Engineer: What is the target, and where is the site?

Analyst: It is a plasmid stabilization system protein from Spirochaetales, possibly a single domain of it. The site spans helices and neighbouring strands, mixing charged and hydrophobic side chains. All structures here are computed, and each outcome is a model's assessment of the interface, not a measurement.

Engineer: The target sequence is: MAYEVKLLKRSRIDIDEICQYKSQFYPGTVDRFLDKLEKELNSIADNPFICPEYYGNKKYHRLLVQDYLVFYRIFETAKTVRVYRILNGKRDIPAILS

The starting design, a helical minibinder of 87 residues, is: QSSEELRRLIRSMRRFIGRYNRARRQGNRGATQLFMNVIRYFYRRIRELEDDGNEEVDEVFREFREILASSGEDKEDAEEDAEEAAQ

The two are predicted to dock like this:
């Protein structure tokens, strides 16, 4: 049985900010990002252990979607994956995830 | 120009409503959360451009309110997002 993926409130705000940013560019840029994000979220729902642990805090795993890193935790007993943040990989991740 | 942008936003909102409905039927909670968040984003963008007298806007906003009413999401979060977008 697949894991249930839950987007926590802060990660939903992150997605809104990404959509706002990308909407200023090429038409379809938002759609393309969301298509890839959906595909990758479905992949970790099927097997959340396919993505490496984040070395800066090993309770997180990190999934790459375009230029963004999706930080999530695995809760095996509940069969859930909780997505905490979705951040541009060029940002100061340790300061943000502290 | 702004008329073309509005039509594009409406098409996107409808597309993601359809994707939301499919994900919900499949029991894919992660995808339903993702697509609801995206629908709210397009709702706010459309509100910024035009809000009265457009029949296509009225139709897609009605469909959005229907899925909000049937949603399994936290009611407080949905109300906050809808109120923010209405401003």
């Amino acid at each position: 049985m697949a894991y249930e993926v839950k987007l926590l409130k802060r990660s939903r705000i992150d997605i809104d900010e990404i959509c706002q940013y990308k909407s200023q560019f090429y038409p379809g840029t938002v759609d393309r990002f969301l298509d890839k994000l959906e595909k990758e979220l479905n992949s970790i729902a099927d097997n959340p252990f396919i993505c490496p642990e984040y070395y800066g805090n090993k309770k997180y795993h990190r999934l790459l979607v375009q230029d963004y890193l999706v930080f999530y935790r695995i809760f095996e007993t509940a069969k859930t994956v909780r997505v905490y943040r979705i951040l541009n990989g060029k940002r100061d991740i340790p300061a943000i995830l502290s | 120009q702004s008329s073309e942008e509005l039509r594009r936003l409406i098409r996107s909102m409808r597309r993601f409503i359809g994707r939301y409905n499919r994900a919900r039927r499949q029991g894919n909670r992660g995808a339903t959360q993702l697509f609801m968040n995206v629908i709210r984003y397009f709702y706010r963008r459309i509100r910024e451009l035009e809000d009265d007298g457009n029949e296509e806007v009225d139709e897609v906003f009605r469909e959005f309110r229907e899925i909000l009413a049937s949603s399994g999401e936290d009611k407080e979060d949905a109300e906050e997002d809808a109120e923010e977008a209405a401003q």

Each variant is compared with the reference, the best design so far. What does p.Arg8His do in the binder's first helix?

Analyst: The modelled interface is essentially unchanged, so the starting design remains the reference. Histidine rests against target Pro27 as arginine does, suggesting that this contact needs no full positive charge.

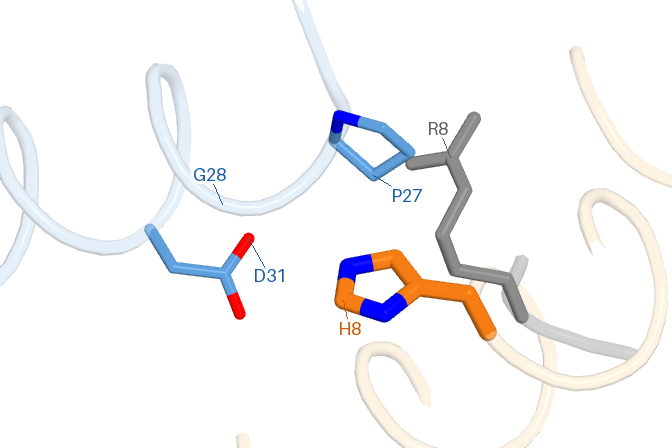
Binder p.Arg8His near target Pro27, Gly28 and Asp31, with the old side chain gray, the new one orange and target residues blue. The close-ups each come from a single predicted structure, whose polar contacts are dashed; the text goes by what most predictions agree on, which may be fewer bonds.

Engineer: What about p.Gln33Asn, in the second helix?

Analyst: The modelled interface deteriorates, and glutamine stays. Gln33 lies against target Leu7 and hydrogen bonds to its backbone. Asparagine has the same amide but is a carbon shorter, apparently too short to do more than graze Leu7.

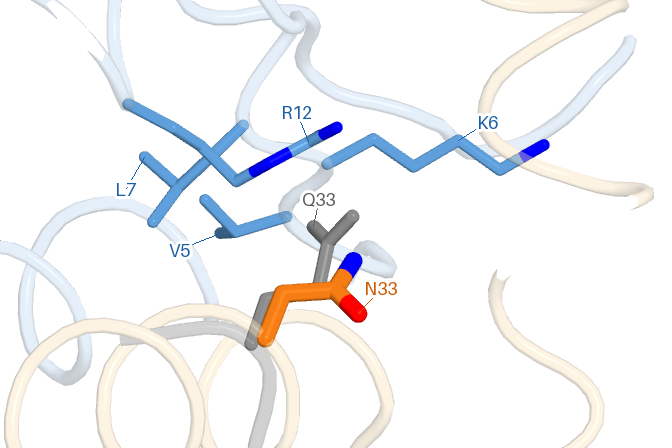
Binder p.Gln33Asn with target Val5, Lys6, Leu7 and Arg12.

Engineer: And p.Gly30Trp, near the start of that helix?

Analyst: It makes little difference, and the reference stands. Gly30 forms a backbone-to-backbone hydrogen bond with target Val5, on a strand. Tryptophan instead lies against target Val5, Glu38, Leu41 and Asn42. Binder Asn28 and Gln33 lose their hydrogen bonds, while binder Arg45 gains one to target Ser23, so gains and losses may cancel.

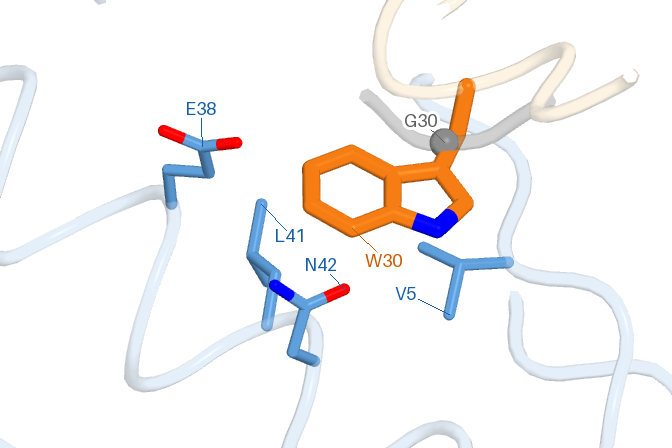
Binder p.Gly30Trp with target Val5, Glu38, Leu41 and Asn42.

Engineer: How does p.Asn28Thr fare, in the loop between those helices?

Analyst: Here the modelled interface deteriorates, so asparagine is retained. Asn28 hydrogen bonds to target Asn42, whereas threonine makes no lasting contact. Its shorter, branched side chain probably cannot reach.

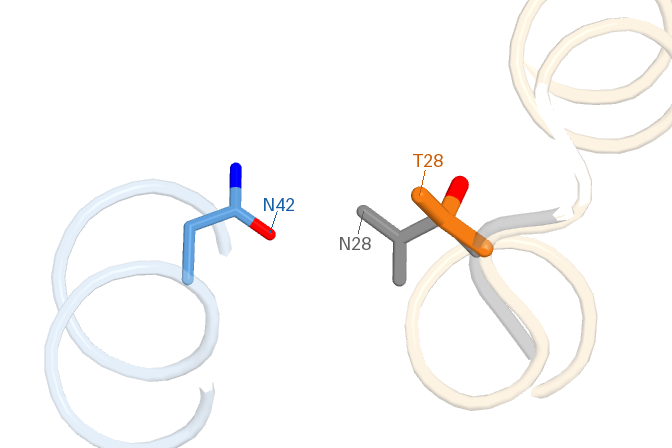
Binder p.Asn28Thr with target Asn42.

Engineer: What happens with p.Ala31Leu, in the second helix?

Analyst: The modelled interface improves, and this variant becomes the reference. Alanine has no steady contact, while leucine brushes target Glu38, Leu41 and Asn42. It plausibly fills spare room with nonpolar surface, although the contacts are light and others disappear, including the hydrogen bonds from binder Asn28 and Tyr41 to target Asn42 and Ser23.

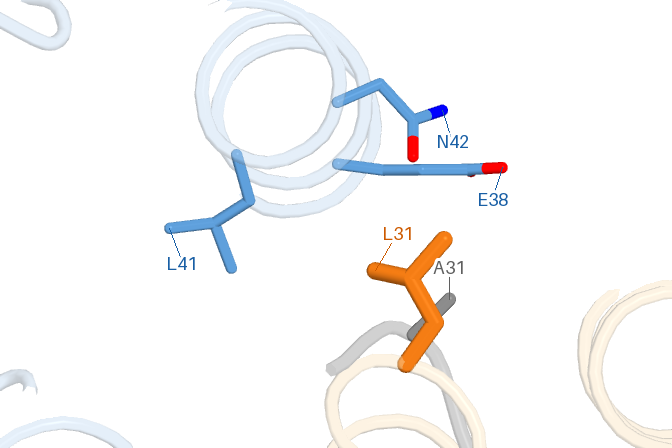
Binder p.Ala31Leu with target Glu38, Leu41 and Asn42.

Engineer: What comes of p.Gln33Tyr?

Analyst: A sharp deterioration of the modelled interface, so it is dropped. Tyrosine loses the hydrogen bond to the backbone of target Leu7 and finds no stable replacement. Binder Gly30 also loses its bond to target Val5. Taken with the asparagine result, this suggests that the strand suits glutamine's particular reach and shape.

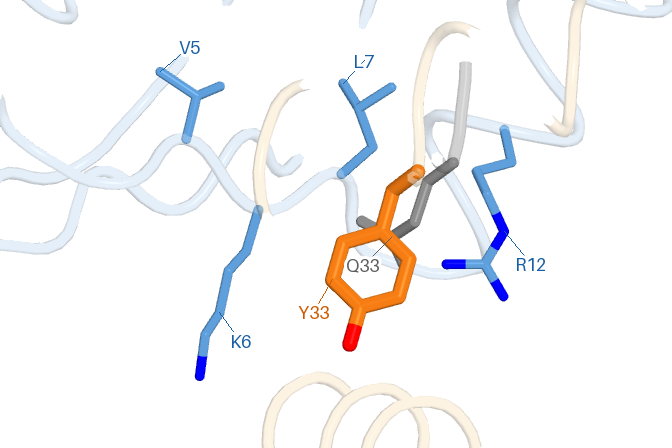
Binder p.Gln33Tyr with target Val5, Lys6, Leu7 and Arg12.

Engineer: Does p.Arg40Lys, further along that helix, change anything?

Analyst: Hardly anything, and the reference stays. Neither side chain holds a contact with the target, and the positive charge is conserved. Binder Gln33 settles against target Leu7 again, without evident benefit.

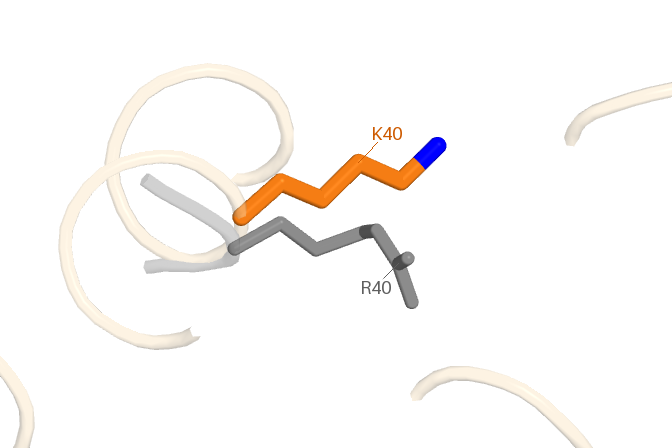
Binder p.Arg40Lys, with no target residue close enough to be drawn.

Engineer: What is the effect of p.Gly30Gln?

Analyst: The modelled interface deteriorates greatly, and glycine is kept. The reference has the backbone bond to target Val5, but this variant cannot be placed reliably on the target, leaving no new contacts to interpret. Size alone is an unlikely explanation, since the larger tryptophan is tolerated in the starting design.

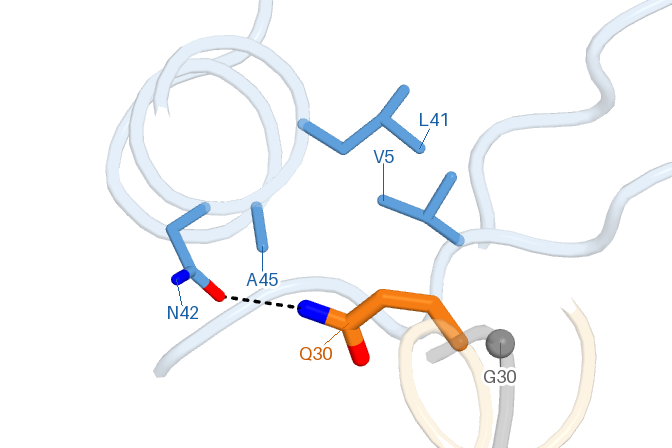
Binder p.Gly30Gln with target Val5, Leu41, Asn42 and Ala45.

Engineer: And p.Arg19Leu, in the first helix?

Analyst: This mutation makes the modelled interface deteriorate severely and is discarded. Arg19 forms salt bridges with target Asp35 and Glu38. With leucine, the model finds no dependable arrangement of the complex. A shorter, uncharged side chain presumably leaves that acidic patch without its partner.

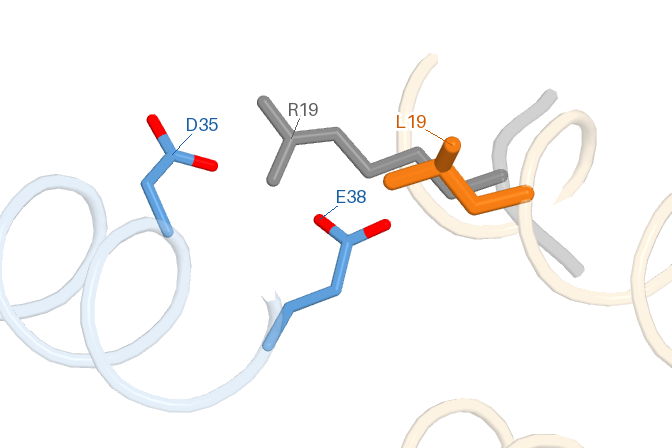
Binder p.Arg19Leu with target Asp35 and Glu38.

Engineer: What does p.Tyr41Phe do in the second helix?

Analyst: It improves the modelled interface and joins Leu31 in the reference. Tyrosine lies against target Cys19 and Val30 and hydrogen bonds to the Cys19 backbone. Phenylalanine gives up that bond, keeps the nonpolar contacts and adds target Gln20. The hydroxyl's bond may not repay the cost of taking it out of water.

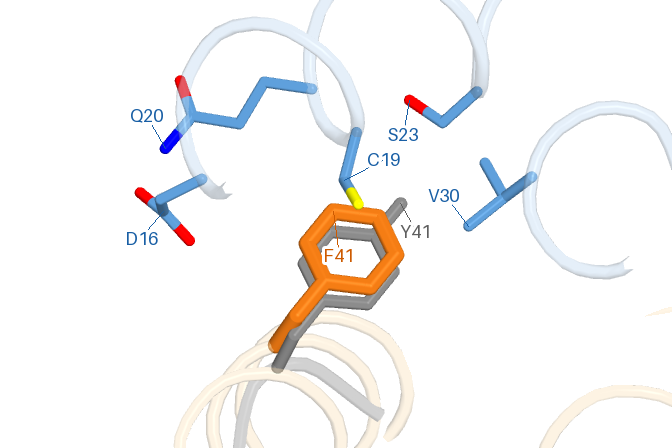
Binder p.Tyr41Phe with target Asp16, Cys19, Gln20, Ser23 and Val30.

Engineer: How about p.Gly30Leu?

Analyst: The modelled interface deteriorates by a wide margin, so Gly30 stays. Leucine touches target Val5, Leu7 and Leu41, but the backbone bond to Val5 is gone, and binder Leu34 shifts from target Ile15 to Glu38. Glycine may let the helix sit close to the strand. Tryptophan also loses that bond yet holds level, perhaps through its broad ring contacts, though in a design that still has Ala31 and Tyr41.

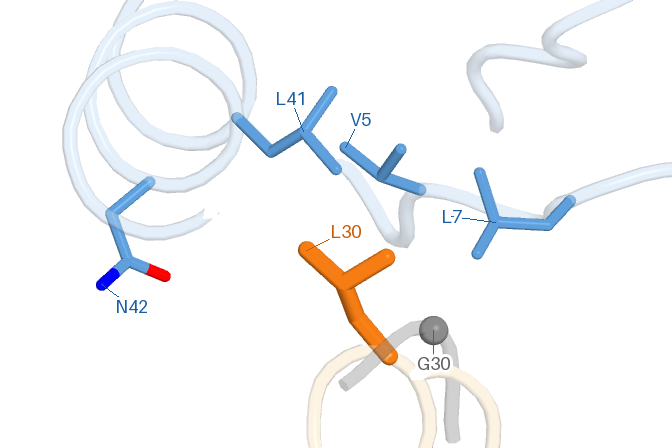
Binder p.Gly30Leu with target Val5, Leu7, Leu41 and Asn42.

Engineer: What follows from p.Phe16Met, in the first helix?

Analyst: The modelled interface holds about level, and the reference is unchanged. Methionine takes over phenylalanine's contact with target Leu34, so a flexible hydrophobic chain seems to serve as well as the ring. Binder Asn28 regains its bond to target Asn42, with no overall gain.

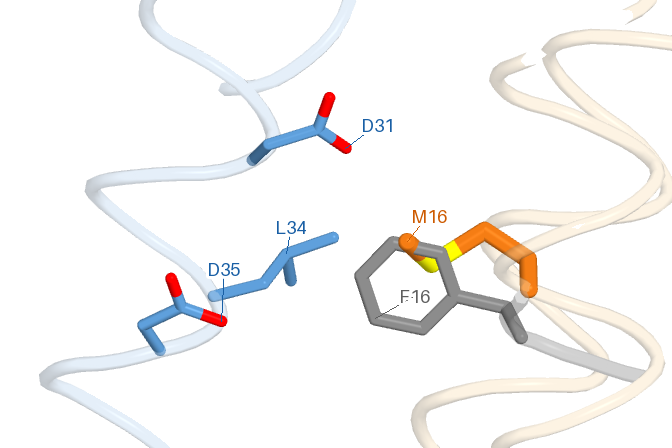
Binder p.Phe16Met with target Asp31, Leu34 and Asp35.

Engineer: And p.Leu31Gly?

Analyst: With glycine the modelled interface deteriorates, so leucine remains. In the current reference, Leu31 leans on target Glu38. Glycine loses that contact, even as binder Leu34 picks it up and Asn28 bonds to target Asn42. Since alanine also trails leucine, side-chain bulk probably helps here.

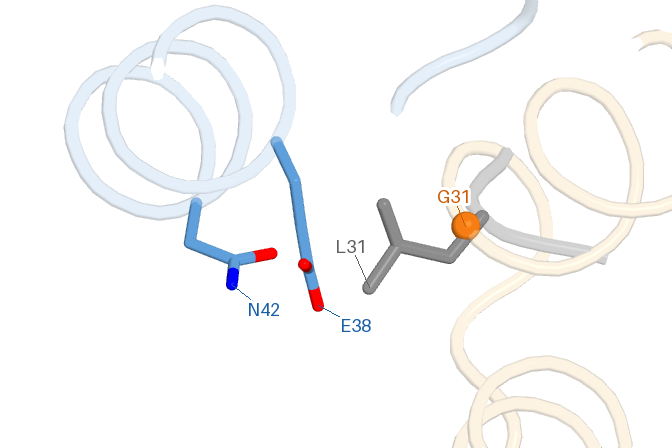
Binder p.Leu31Gly with target Glu38 and Asn42.

Engineer: How does p.Ser12Thr turn out, in the first helix?

Analyst: The modelled interface deteriorates, and serine is kept. Ser12 hydrogen bonds to target Asp31, which threonine only skims. The hydroxyl is still there, but the added methyl may turn it away from the carboxylate.

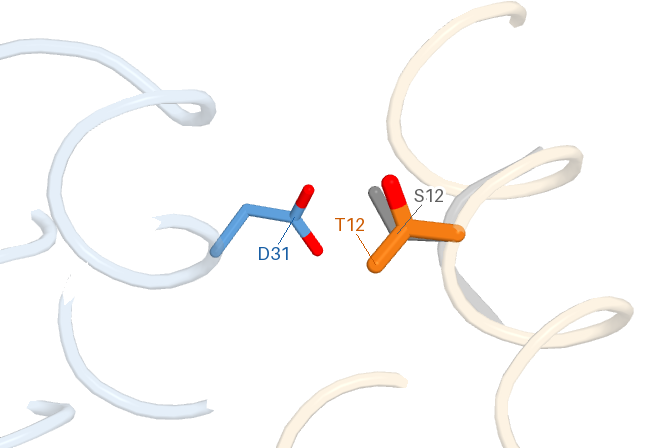
Binder p.Ser12Thr with target Asp31.

Engineer: What about p.Phe16Tyr?

Analyst: That improves the modelled interface, and the mutation enters the reference. Tyrosine keeps the contact with target Leu34 and adds a hydrogen bond to target Asp31, which phenylalanine and methionine do not make. That bond is the likely gain, although the surroundings shift too. Binder Ser12 and Arg15 let go of target Asp31 and Asp35 respectively, while binder Asn28 bonds to target Asn42 and binder Arg29 meets target Glu4 and Lys6.

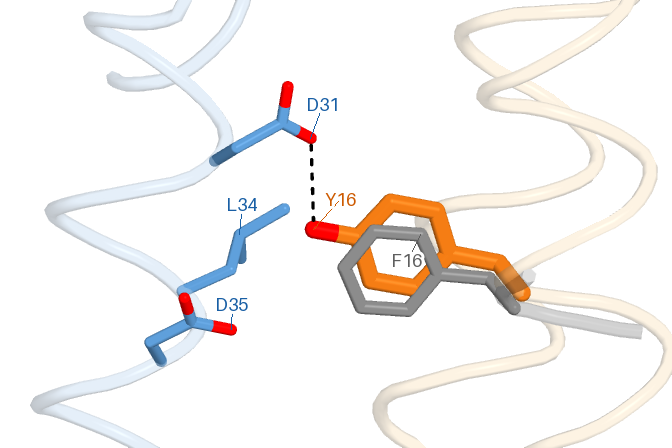
Binder p.Phe16Tyr with target Asp31, Leu34 and Asp35.

Engineer: And p.Asp77Ile, in the fourth helix?

Analyst: There is no appreciable change, and it is not carried forward. Asp77, salt-bridged to target Arg12 at the start, only grazes it in the reference, and isoleucine makes no steady contact. Binder Asp81 and Glu84 also leave target Lys9 and Leu8, suggesting that this helix contributes little.

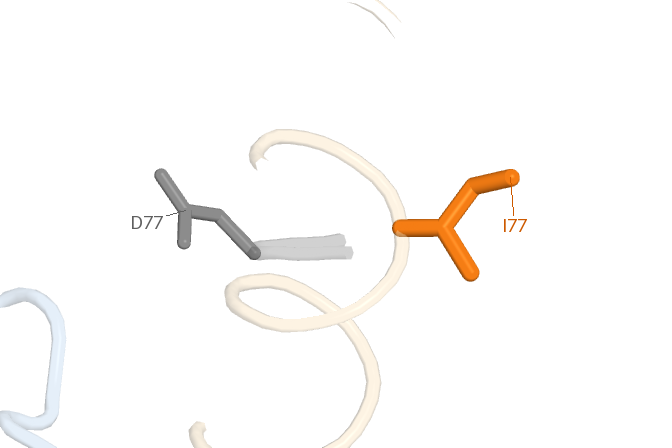
Binder p.Asp77Ile, with the old binder laid onto the new pose and no target residue close enough to be drawn.

Engineer: Which design is best overall?

Analyst: The one carrying p.Phe16Tyr+p.Ala31Leu+p.Tyr41Phe. Its modelled interface improves greatly on the start and is predicted with confidence. Its sequence is: QSSEELRRLIRSMRRYIGRYNRARRQGNRGLTQLFMNVIRFFYRRIRELEDDGNEEVDEVFREFREILASSGEDKEDAEEDAEEAAQ

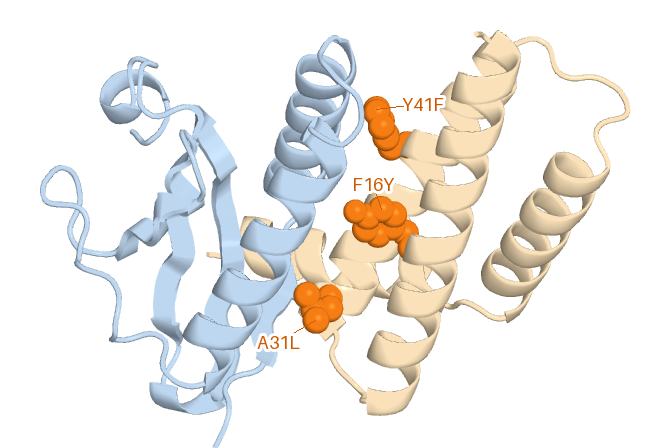
The whole final complex, with the target pale blue, the binder pale orange and side chains that differ from the start as orange spheres.

Engineer: So what does this target want from a binder?

Analyst: The predictions favor a first helix that complements the target's acidic patch: Arg19 for target Asp35 and Glu38, and Tyr16 to cover target Leu34 while bonding to Asp31. Along the strand, they favor binder Gly30 and Gln33, hydrogen bonded to the backbone of target Val5 and Leu7. Nonpolar bulk suits the binder's second helix, with Leu31 against target Glu38 and Leu41, and Phe41 against target Cys19 and Gln20. Binder Arg15, Leu34, Phe35, Asn37, Val38 and Arg44 also make contacts, but no variant tests them.

On the binder, the predictions argue against leucine at 19, glutamine or leucine at 30, glycine at 31, asparagine or tyrosine at 33, and threonine at 12 or 28. Positions 8, 40 and 77 tolerate the substitutions tried. A hydroxyl on an aromatic ring is favored at 16, where it meets a carboxylate, but not at 41, where its neighbours are less polar.